User: What surface does this antibody Fv cover on its target, a putative excisionase and DNA-binding transcriptional regulator?

Target: MTTQQTDKPEVFLTPDELVKRWGGTVVVGTLANWRNKGKGPKYTKIGGKVRYRESDIIDYENTKNGG

Starting Fv: VH: EVQLVQSGAEVKKPGSSVKVSCKASGGIFRDYYYSWVRQAPGQGLEWMGGINPLYDVVNYAQKFQGRVTITADESTSTAYMELSSLRSEDTAVYYCARMPADPSVPGGNSWGQGTLVTVSS VL: NFMLTQPHSVSESPGKTVTISCTRSSGSDVLPYVYWYQQRPGSAPTTVIYRDDKRPSGVPDRFSGSIDSSSNSASLTISGLKTEDEADYYCQSYSFSVADRVFGGGTKLTVL

This is the structural model for those sequences.
């Protein structure tokens, strides 16, 4: 069965939204510490505020689930 | 079926430490978030901390920061909670609980049977 | 840190409906996910609602959860009350900025 990729806007999450995506098991302070140490998902800034691209979050999650 | 089996009751002296174990069966150990929750006699539930083994993150409740250590051993599917500098007010039943770490996976916390820790002189 | 406020006790007759509230008392954060636990005397807690409104397998559908974002509160509703529902009920939530997964003070439900 072939998986089809559809065209859709890239989704960006705030640190709060990423915390919620991970059930509150990783809090914003941990995300900030990871950013400072070069760990965790890749991030960008939009309007001077930290944002996480959903595709970069998925990439990070895959590195952890893959082992 | 998922089960959390905790170590047996303990009697401790003030100033000592206690380490409670929580052996998980069922599922993949690192897919869960493991919490420790205590309940003093006649009181409500109090969250102490938790561990996400997948991301190597340990969270501690502010009240217990510096006295509690939470660890996990994936090879034995066991989570641990150690509370140091025990006082009489630490007498409580200590529960472990685990939930899927990924919110897209169905399920809430499953709870262990509890471990009574009595701190007395 | 924030607090979750629950009524100390509620009572209602068998067959009727009860609602237990859980209100965040301070802070600017929205309630991200709310969880509800049932605890009978002498027993470990069990989960009756997770992630706002979801029931674990084996929990009857007469248990339901809801969120009111405008009042930063959650509710557990138990319809068709049975005497076996008599227990303590705790809500739990977290904030985005502090690791604590805070419990409410608990509500004793009496079915008379």
């Amino acid at each position: 069965m072939t998986t089809q990729q559809t065209d859709k806007p890239e989704v960006f999450l705030t640190p709060d939204e990423l915390v919620k995506r991970w059930g509150g098991t990783v809090v914003v302070g941990t995300l900030a510490n990871w950013r400072n140490k070069g760990k965790g998902p890749k991030y960008t800034k939009i309007g001077g505020k930290v944002r996480y691209r959903e595709s970069d979050i998925i990439d990070y999650e895959n590195t952890k689930n893959g082992g | 079926e998922v089960q959390l089996v905790q170590s047996g009751a303990e009697v401790k002296k003030p100033g000592s430490s206690v380490k409670v174990s929580c052996k998980a069966s069922g599922g993949i150990f690192r897919d869960y978030y493991y919490s420790w929750v205590r309940q003093a006699p006649g009181q409500g539930l109090e969250w102490m901390g938790g561990i996400n083994p997948l991301y190597d993150v340990v969270n501690y409740a502010q009240k217990f920061q510096g006295r509690v250590t939470i660890t996990a051993d994936e090879s034995t599917s066991t989570a641990y909670m150690e509370l140091s500098s025990l006082r009489s007010e630490d007498t409580a039943v200590y529960y472990c609980a685990r939930m899927p770490a990924d919110p897209s996976v169905p399920g809430g916390n499953s709870w262990g049977q509890g471990t009574l820790v009595t701190v007395s002189s | 840190n924030f607090m979750l406020t629950q009524p100390h006790s509620v009572s209602e007759s068998p067959g009727k409906t009860v609602t237990i509230s859980c209100t965040r008392s301070s802070g600017s954060d929205v309630l991200p996910y709310v969880y509800w636990y049932q605890q009978r005397p002498g027993s470990a807690p069990t989960t009756v609602i997770y992630r706002d409104d979801k029931r674990p397998s084996g929990v009857p559908d007469r248990f339901s959860g809801s969120i009111d974002s405008s009042s930063n509160s959650a509710s557990l509703t138990i319809s068709g009350l049975k005497t076996e529902d008599e227990a303590d009920y705790y809500c739990q939530s977290y904030s985005f900025s502090v690791a604590d997964r805070v419990f409410g003070g608990g509500t004793k439900l009496t079915v008379l």

Expert: It covers the target's loop from Gly23 to Val27 and nearby helical residues, including Asp16, Lys20, Trp22, Trp34, Tyr60 and Lys64. All structures and binding effects here are computed, not measured. Antibody residues are labelled heavy or light, and unlabelled residues are the target's. Numbering runs sequentially along each chain. Each variant is built on and compared with the baseline, the best design so far.

User: What does tyrosine in place of light Phe96 do?

Expert: The phenylalanine rests against Asp16, Val19 and Lys20, and its backbone hydrogen-bonds to that of Val28. Predicted binding is about the same, so the baseline stays. Tyrosine keeps those contacts, suggesting that its hydroxyl adds little.

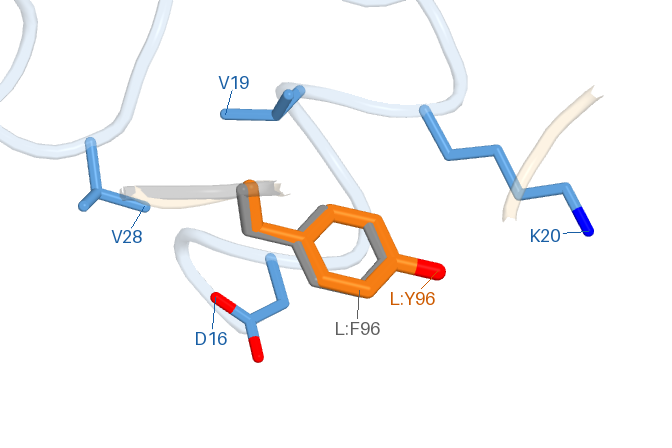
Tyrosine (orange) in place of light Phe96 (gray), with target Asp16, Val19, Lys20 and Val28 in blue. These views use one predicted model apiece and draw its polar contacts as dashes; the discussion ignores those that don't recur across predictions.

User: What about glutamine in place of both heavy Asn52 and light Arg101, with glutamate in place of light Phe96?

Expert: Heavy Asn52 hydrogen-bonds to Thr25, light Arg101 to the Gly23 and Gly24 backbone, and light Phe96 lies against Asp16, Val19 and Lys20. This variant is predicted to impair binding severely. No reliable pose emerges, so repulsion between the glutamate and Asp16 is only a guess.

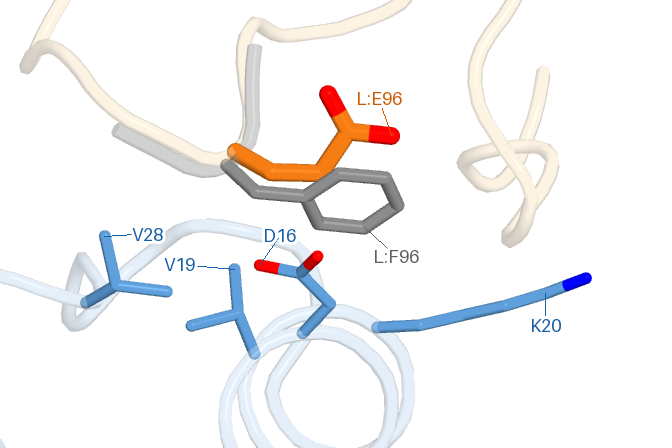
Glutamate in place of light Phe96, with target Asp16, Val19, Lys20 and Val28.

User: And leucine in place of light Phe96?

Expert: Replacing the ring on that same patch is predicted to improve binding, and this becomes the baseline. Leucine keeps the ring's contacts. Elsewhere, heavy Asp102 gains a hydrogen bond to Asn65 but nears the like-charged Glu61, and light Arg101 loses its bond to Gly24. A smaller hydrophobic group may let the Fv settle differently.

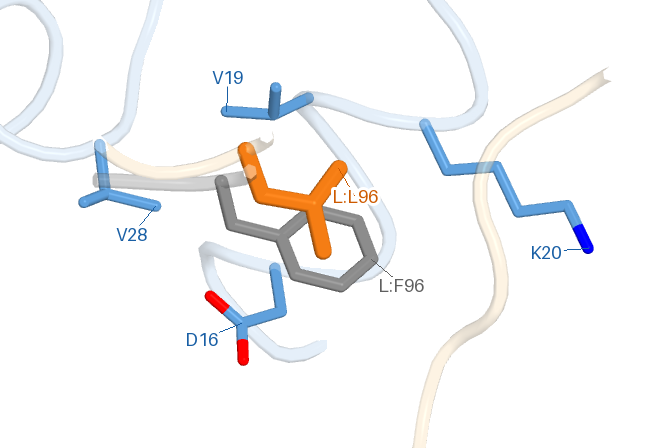
Leucine in place of light Phe96, with target Asp16, Val19, Lys20 and Val28.

User: How does isoleucine in place of heavy Ala101 fare?

Expert: The alanine has no consistent target contact. Predicted binding hardly moves, and the edit is not kept. Isoleucine only grazes Arg21, Trp22 and Thr25, probably too lightly to matter.

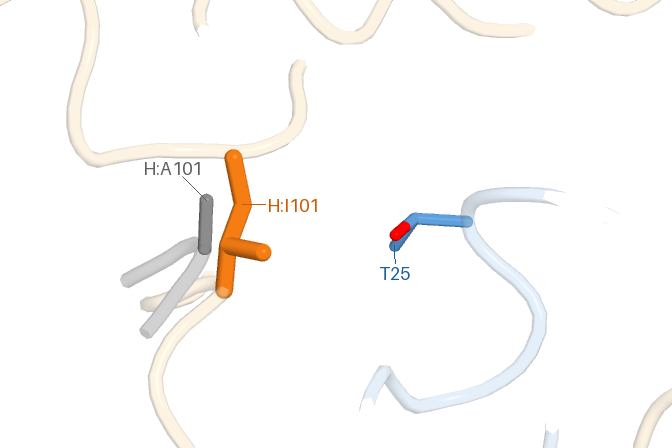
Isoleucine in place of heavy Ala101, with target Thr25.

User: What about aspartate in place of heavy Asn52, glutamine in place of heavy Asp102 and proline in place of light Ala99?

Expert: Heavy Asn52 hydrogen-bonds to Thr25, heavy Asp102 bonds to Asn65 beside Glu61, and light Ala99 brushes Val27. Together the edits are predicted to improve binding, and all join the baseline. Glutamine keeps the Asn65 bond, lies against Glu61 and bonds to its backbone, while aspartate only skims Thr25 and proline Val27. Relief of charge repulsion at Glu61 is plausible, though no edit is isolated.

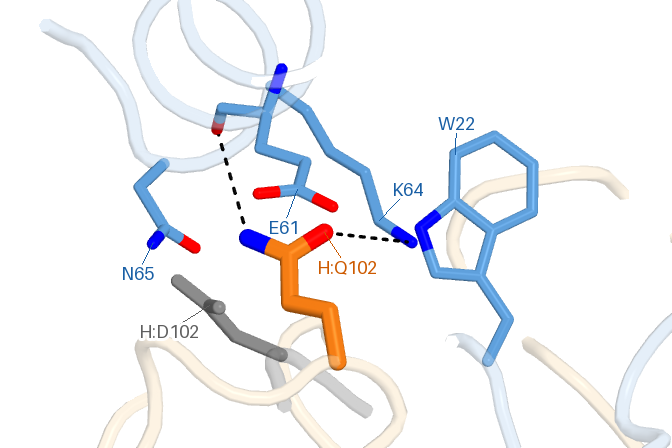
Glutamine in place of heavy Asp102, with target Trp22, Glu61, Lys64 and Asn65.

User: And phenylalanine in place of heavy Tyr33, with tryptophan in place of both heavy Tyr55 and light Tyr94?

Expert: Heavy Tyr33 touches Thr25, and heavy Tyr55 meets Trp34, Tyr60 and Lys64. Light Tyr94 covers Lys20, Gly23 and Gly24, hydrogen-bonding to the Lys20 backbone. The set is predicted to impair binding greatly. Heavy Trp55 trades Trp34 for Trp22, Val26 and Glu61, light Trp94 loses the hydrogen bond, and heavy Phe33 stays on Thr25. The larger rings may fit poorly.

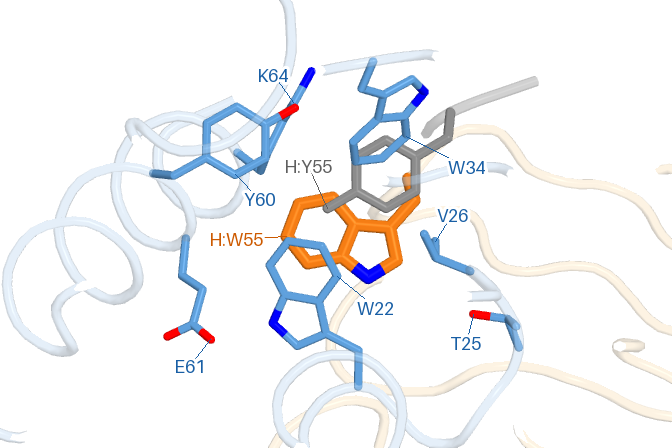
Tryptophan in place of heavy Tyr55, with target Trp22, Trp34, Tyr60, Glu61 and Lys64.

User: What follows from phenylalanine in place of heavy Tyr55, glutamate in place of heavy Pro103 and isoleucine in place of light Leu96?

Expert: The tyrosine meets Trp34, Tyr60 and Lys64, the proline Arg21, and the leucine Asp16, Val19 and Lys20. Strongly impaired binding is predicted. Phenylalanine adds Trp22, glutamate stays on Arg21, and isoleucine's side chain exchanges Lys20 for Val28. These modest shifts do not explain the loss.

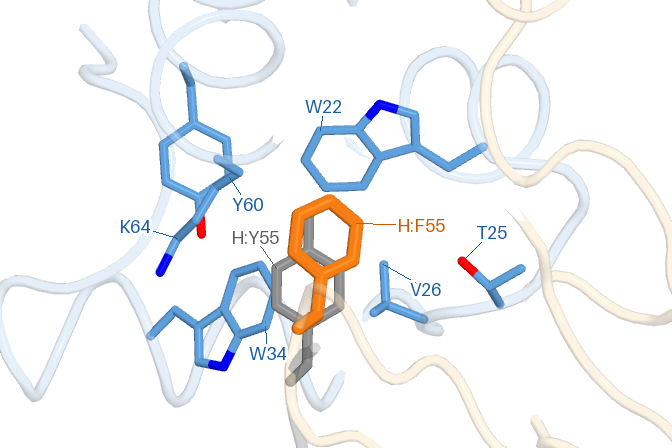
Phenylalanine in place of heavy Tyr55, with target Trp22, Trp34, Tyr60 and Lys64.

User: How about asparagine in place of heavy Asp31, isoleucine in place of heavy Ala101, phenylalanine in place of light Tyr94 and valine in place of light Leu96?

Expert: Heavy Asp31 grazes Asn65, heavy Ala101 grazes Trp22 and Thr25, and both light residues touch Lys20. Predicted binding stays level, so the baseline holds. Asparagine hydrogen-bonds to Asn65 and the Gly66 backbone, and isoleucine meets Thr25, but phenylalanine loses the Lys20 hydrogen bond and valine leaves Lys20. Gains and losses may cancel.

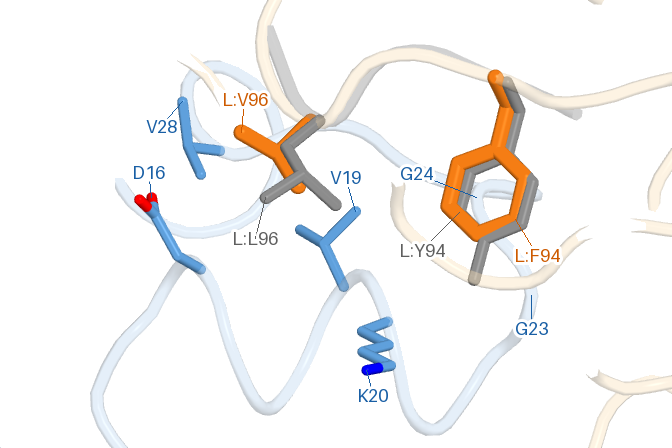
Valine in place of light Leu96 and phenylalanine in place of light Tyr94, with target Asp16, Val19, Lys20, Gly23, Gly24 and Val28.

User: And phenylalanine in place of heavy Tyr55 alone?

Expert: The tyrosine sits against Trp34, Tyr60 and Lys64. Binding is predicted to be essentially unchanged, and the baseline stays. Phenylalanine has the same neighbours, so the hydroxyl seems dispensable. The earlier loss with this edit therefore probably involves heavy Glu103 or light Ile96.

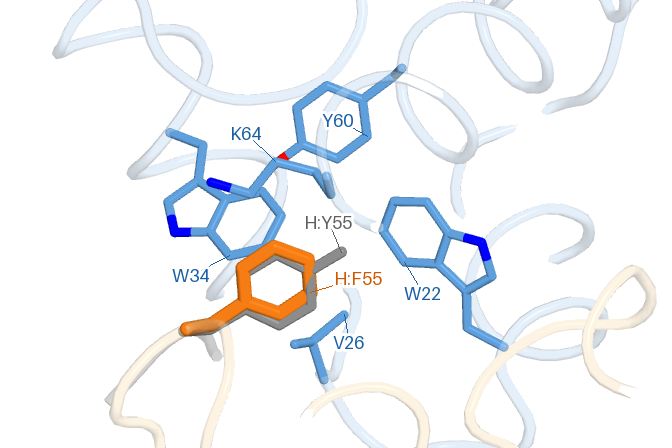
Phenylalanine in place of heavy Tyr55, with target Trp22, Val26, Trp34, Tyr60 and Lys64.

User: What of serine in place of both heavy Asp31 and light Pro99, lysine in place of heavy Ser104 and phenylalanine in place of light Leu96?

Expert: Both heavy residues skim Asn65, light Pro99 skims Val27, and light Leu96 contacts Asp16, Val19 and Lys20. The combination is predicted to impair binding sharply. Lysine hydrogen-bonds to Asn62 and leans on Asn65, but light Val30 leaves Asp16 and Lys20, and light Tyr94 stops packing against Lys20. Undoing the favorable leucine probably contributes.

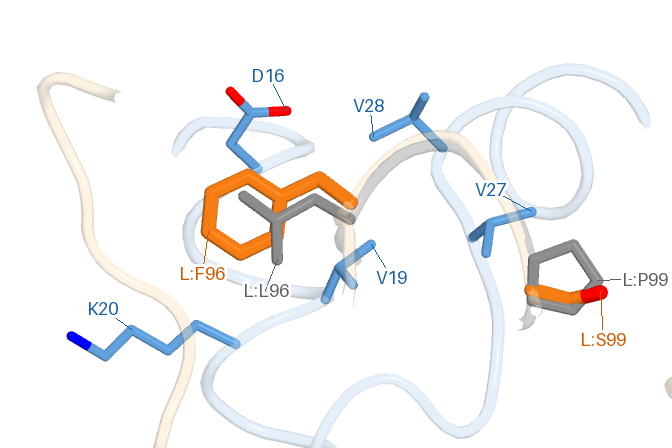
Phenylalanine in place of light Leu96 and serine in place of light Pro99, with target Asp16, Val19, Lys20, Val27 and Val28.

User: And asparagine in place of both heavy Tyr33 and light Arg101, methionine in place of heavy Ala101 and lysine in place of light Val30?

Expert: The tyrosine touches Thr25, the arginine bonds to the Gly23 backbone, the alanine brushes Trp22 and Thr25, and the valine covers Asp16, Glu17 and Lys20. The prediction is badly impaired binding. Heavy Asn33 keeps Thr25 and methionine meets Trp22, but both edited light positions lose steady contact, and light Leu31 loses its hydrogen bond to Lys20. A loosened light chain may be responsible.

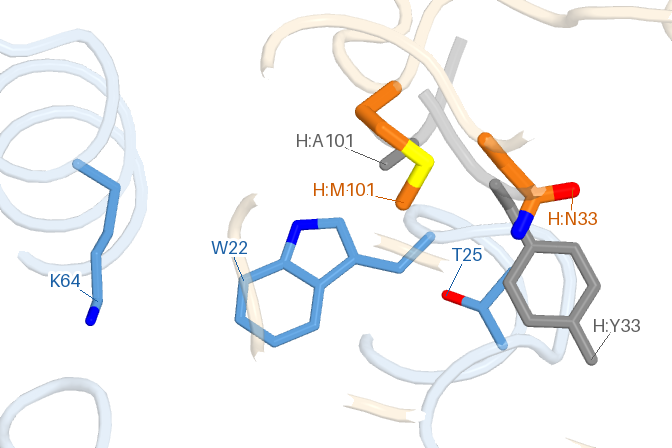
Methionine in place of heavy Ala101 and asparagine in place of heavy Tyr33, with target Trp22, Thr25 and Lys64.

User: What about leucine in place of heavy Asp31, asparagine in place of heavy Asp52, phenylalanine in place of heavy Tyr55 and isoleucine in place of heavy Ala101?

Expert: The aspartates graze Asn65 and Thr25 respectively, the tyrosine meets Trp34, Tyr60 and Lys64, and the alanine skims Trp22 and Thr25. This variant is predicted to improve binding and becomes the baseline. Leucine rests on Asn65, asparagine restores the Thr25 hydrogen bond, and phenylalanine and isoleucine both reach Trp22. Heavy Arg30 and light Arg51 gain bonds to the backbones of Lys64 and Arg21 respectively. Since the phenylalanine and isoleucine each change little alone, the gain may come from replacing the aspartates or from the combination.

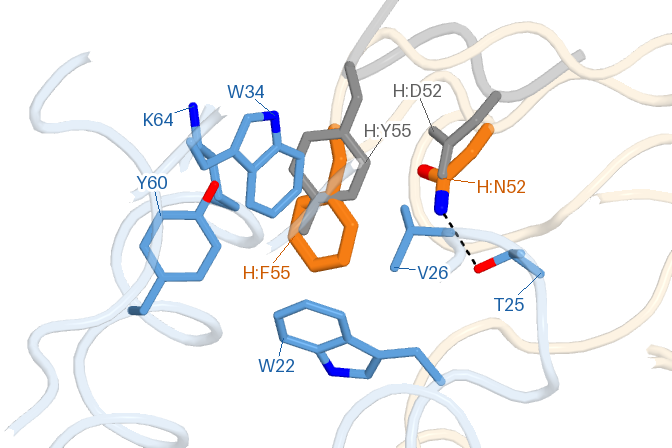
Phenylalanine in place of heavy Tyr55 and asparagine in place of heavy Asp52, with target Trp22, Thr25, Trp34, Tyr60 and Lys64.

User: What does threonine in place of light Ser97 do?

Expert: The serine brushes Val27 and Val28. No real change in binding is predicted, and the baseline stands. Threonine settles against Val28, apparently too small an addition to count.

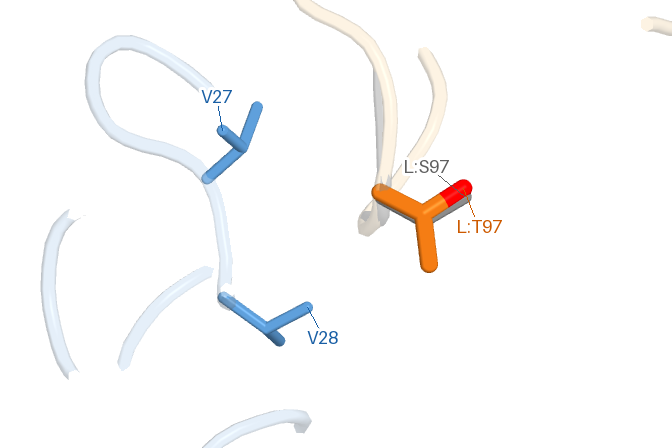
Threonine in place of light Ser97, with target Val27 and Val28.

User: And isoleucine in place of heavy Val58, with phenylalanine in place of both light Tyr94 and light Arg101?

Expert: The valine makes no lasting contact, while the tyrosine and arginine hydrogen-bond to the backbones of Lys20 and Gly23 respectively. Predicted binding is similar, so nothing carries forward. Both bonds vanish, as do light Val30's contacts, but light Phe94 lies against Lys20 and light Phe101 against Gly24 and Thr25. Ring packing may compensate.

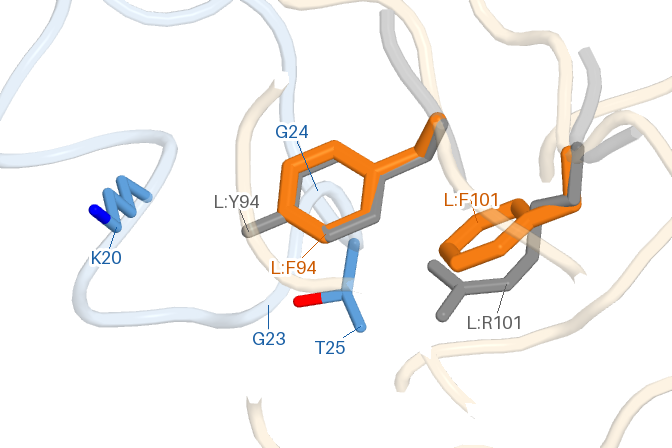
Phenylalanine in place of light Tyr94 and light Arg101, with target Lys20, Gly23, Gly24 and Thr25.

User: How about isoleucine in place of light Leu31?

Expert: The leucine's backbone hydrogen-bonds to Lys20. The edit is predicted to leave binding much as it is, and is not kept. That bond survives, presumably because it needs no particular side chain, although light Tyr94 loses its own bond to Lys20.

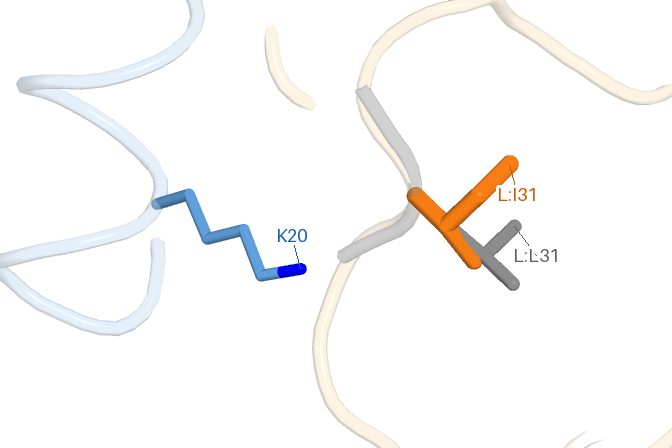
Isoleucine in place of light Leu31, with target Lys20.

User: What of methionine in place of heavy Ile101, glutamine in place of light Arg51 and isoleucine in place of light Pro99?

Expert: Heavy Ile101 touches Trp22, light Arg51 bonds to the Arg21 backbone, and light Pro99 grazes Val27. These edits are predicted to impair binding by a wide margin. Light Ile99 sits on Val27, but methionine shifts from Trp22 to Thr25, glutamine makes no stable contact, and hydrogen bonds from heavy Asn59 to Thr25 and heavy Gln102 to Asn65 disappear. The losses probably add up.

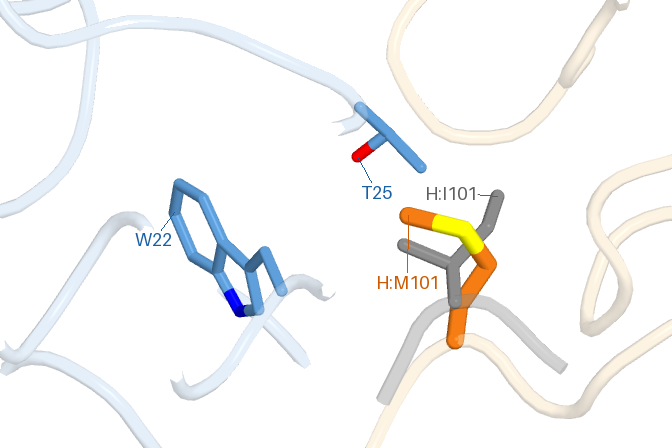
Methionine in place of heavy Ile101, with target Trp22 and Thr25.

User: Which design is best overall, and what does this target want?

Expert: The best carries heavy Leu31, Phe55, Ile101 and Gln102 with light Leu96 and Pro99, a set predicted to improve binding greatly over the start.

Its sequence: VH: EVQLVQSGAEVKKPGSSVKVSCKASGGIFRLYYYSWVRQAPGQGLEWMGGINPLFDVVNYAQKFQGRVTITADESTSTAYMELSSLRSEDTAVYYCARMPIQPSVPGGNSWGQGTLVTVSS VL: NFMLTQPHSVSESPGKTVTISCTRSSGSDVLPYVYWYQQRPGSAPTTVIYRDDKRPSGVPDRFSGSIDSSSNSASLTISGLKTEDEADYYCQSYSLSVPDRVFGGGTKLTVL

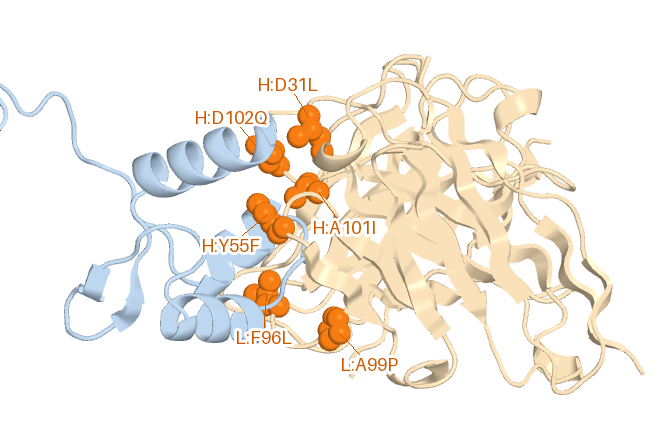
The whole complex, with the target pale blue, the Fv pale orange and side chains that differ from the start as orange spheres.

At the target's central loop, the predictions favor hydrogen bonds from heavy Asn52 and heavy Asn59 to Thr25, with rings at heavy 33 and light 94 alongside. Light Arg101 bonds to Gly23, though phenylalanine is tolerated there in one combination.

On either side they favor hydrophobic packing: leucine at light 96 against Asp16, Val19 and Lys20, the only gain traced to one edit, and tyrosine or phenylalanine at heavy 55 against Trp34, Tyr60 and Lys64. Combined edits also support isoleucine at heavy 101 on Trp22, uncharged residues at heavy 31 and heavy 102 near Asn65 and Glu61, and keeping light Arg51 at the Arg21 backbone.

They disfavor glutamate at light 96 or heavy 103, lysine at light 30, tryptophan at heavy 55 or light 94, and methionine at heavy 101, although each appears only alongside other edits, so individual blame is uncertain.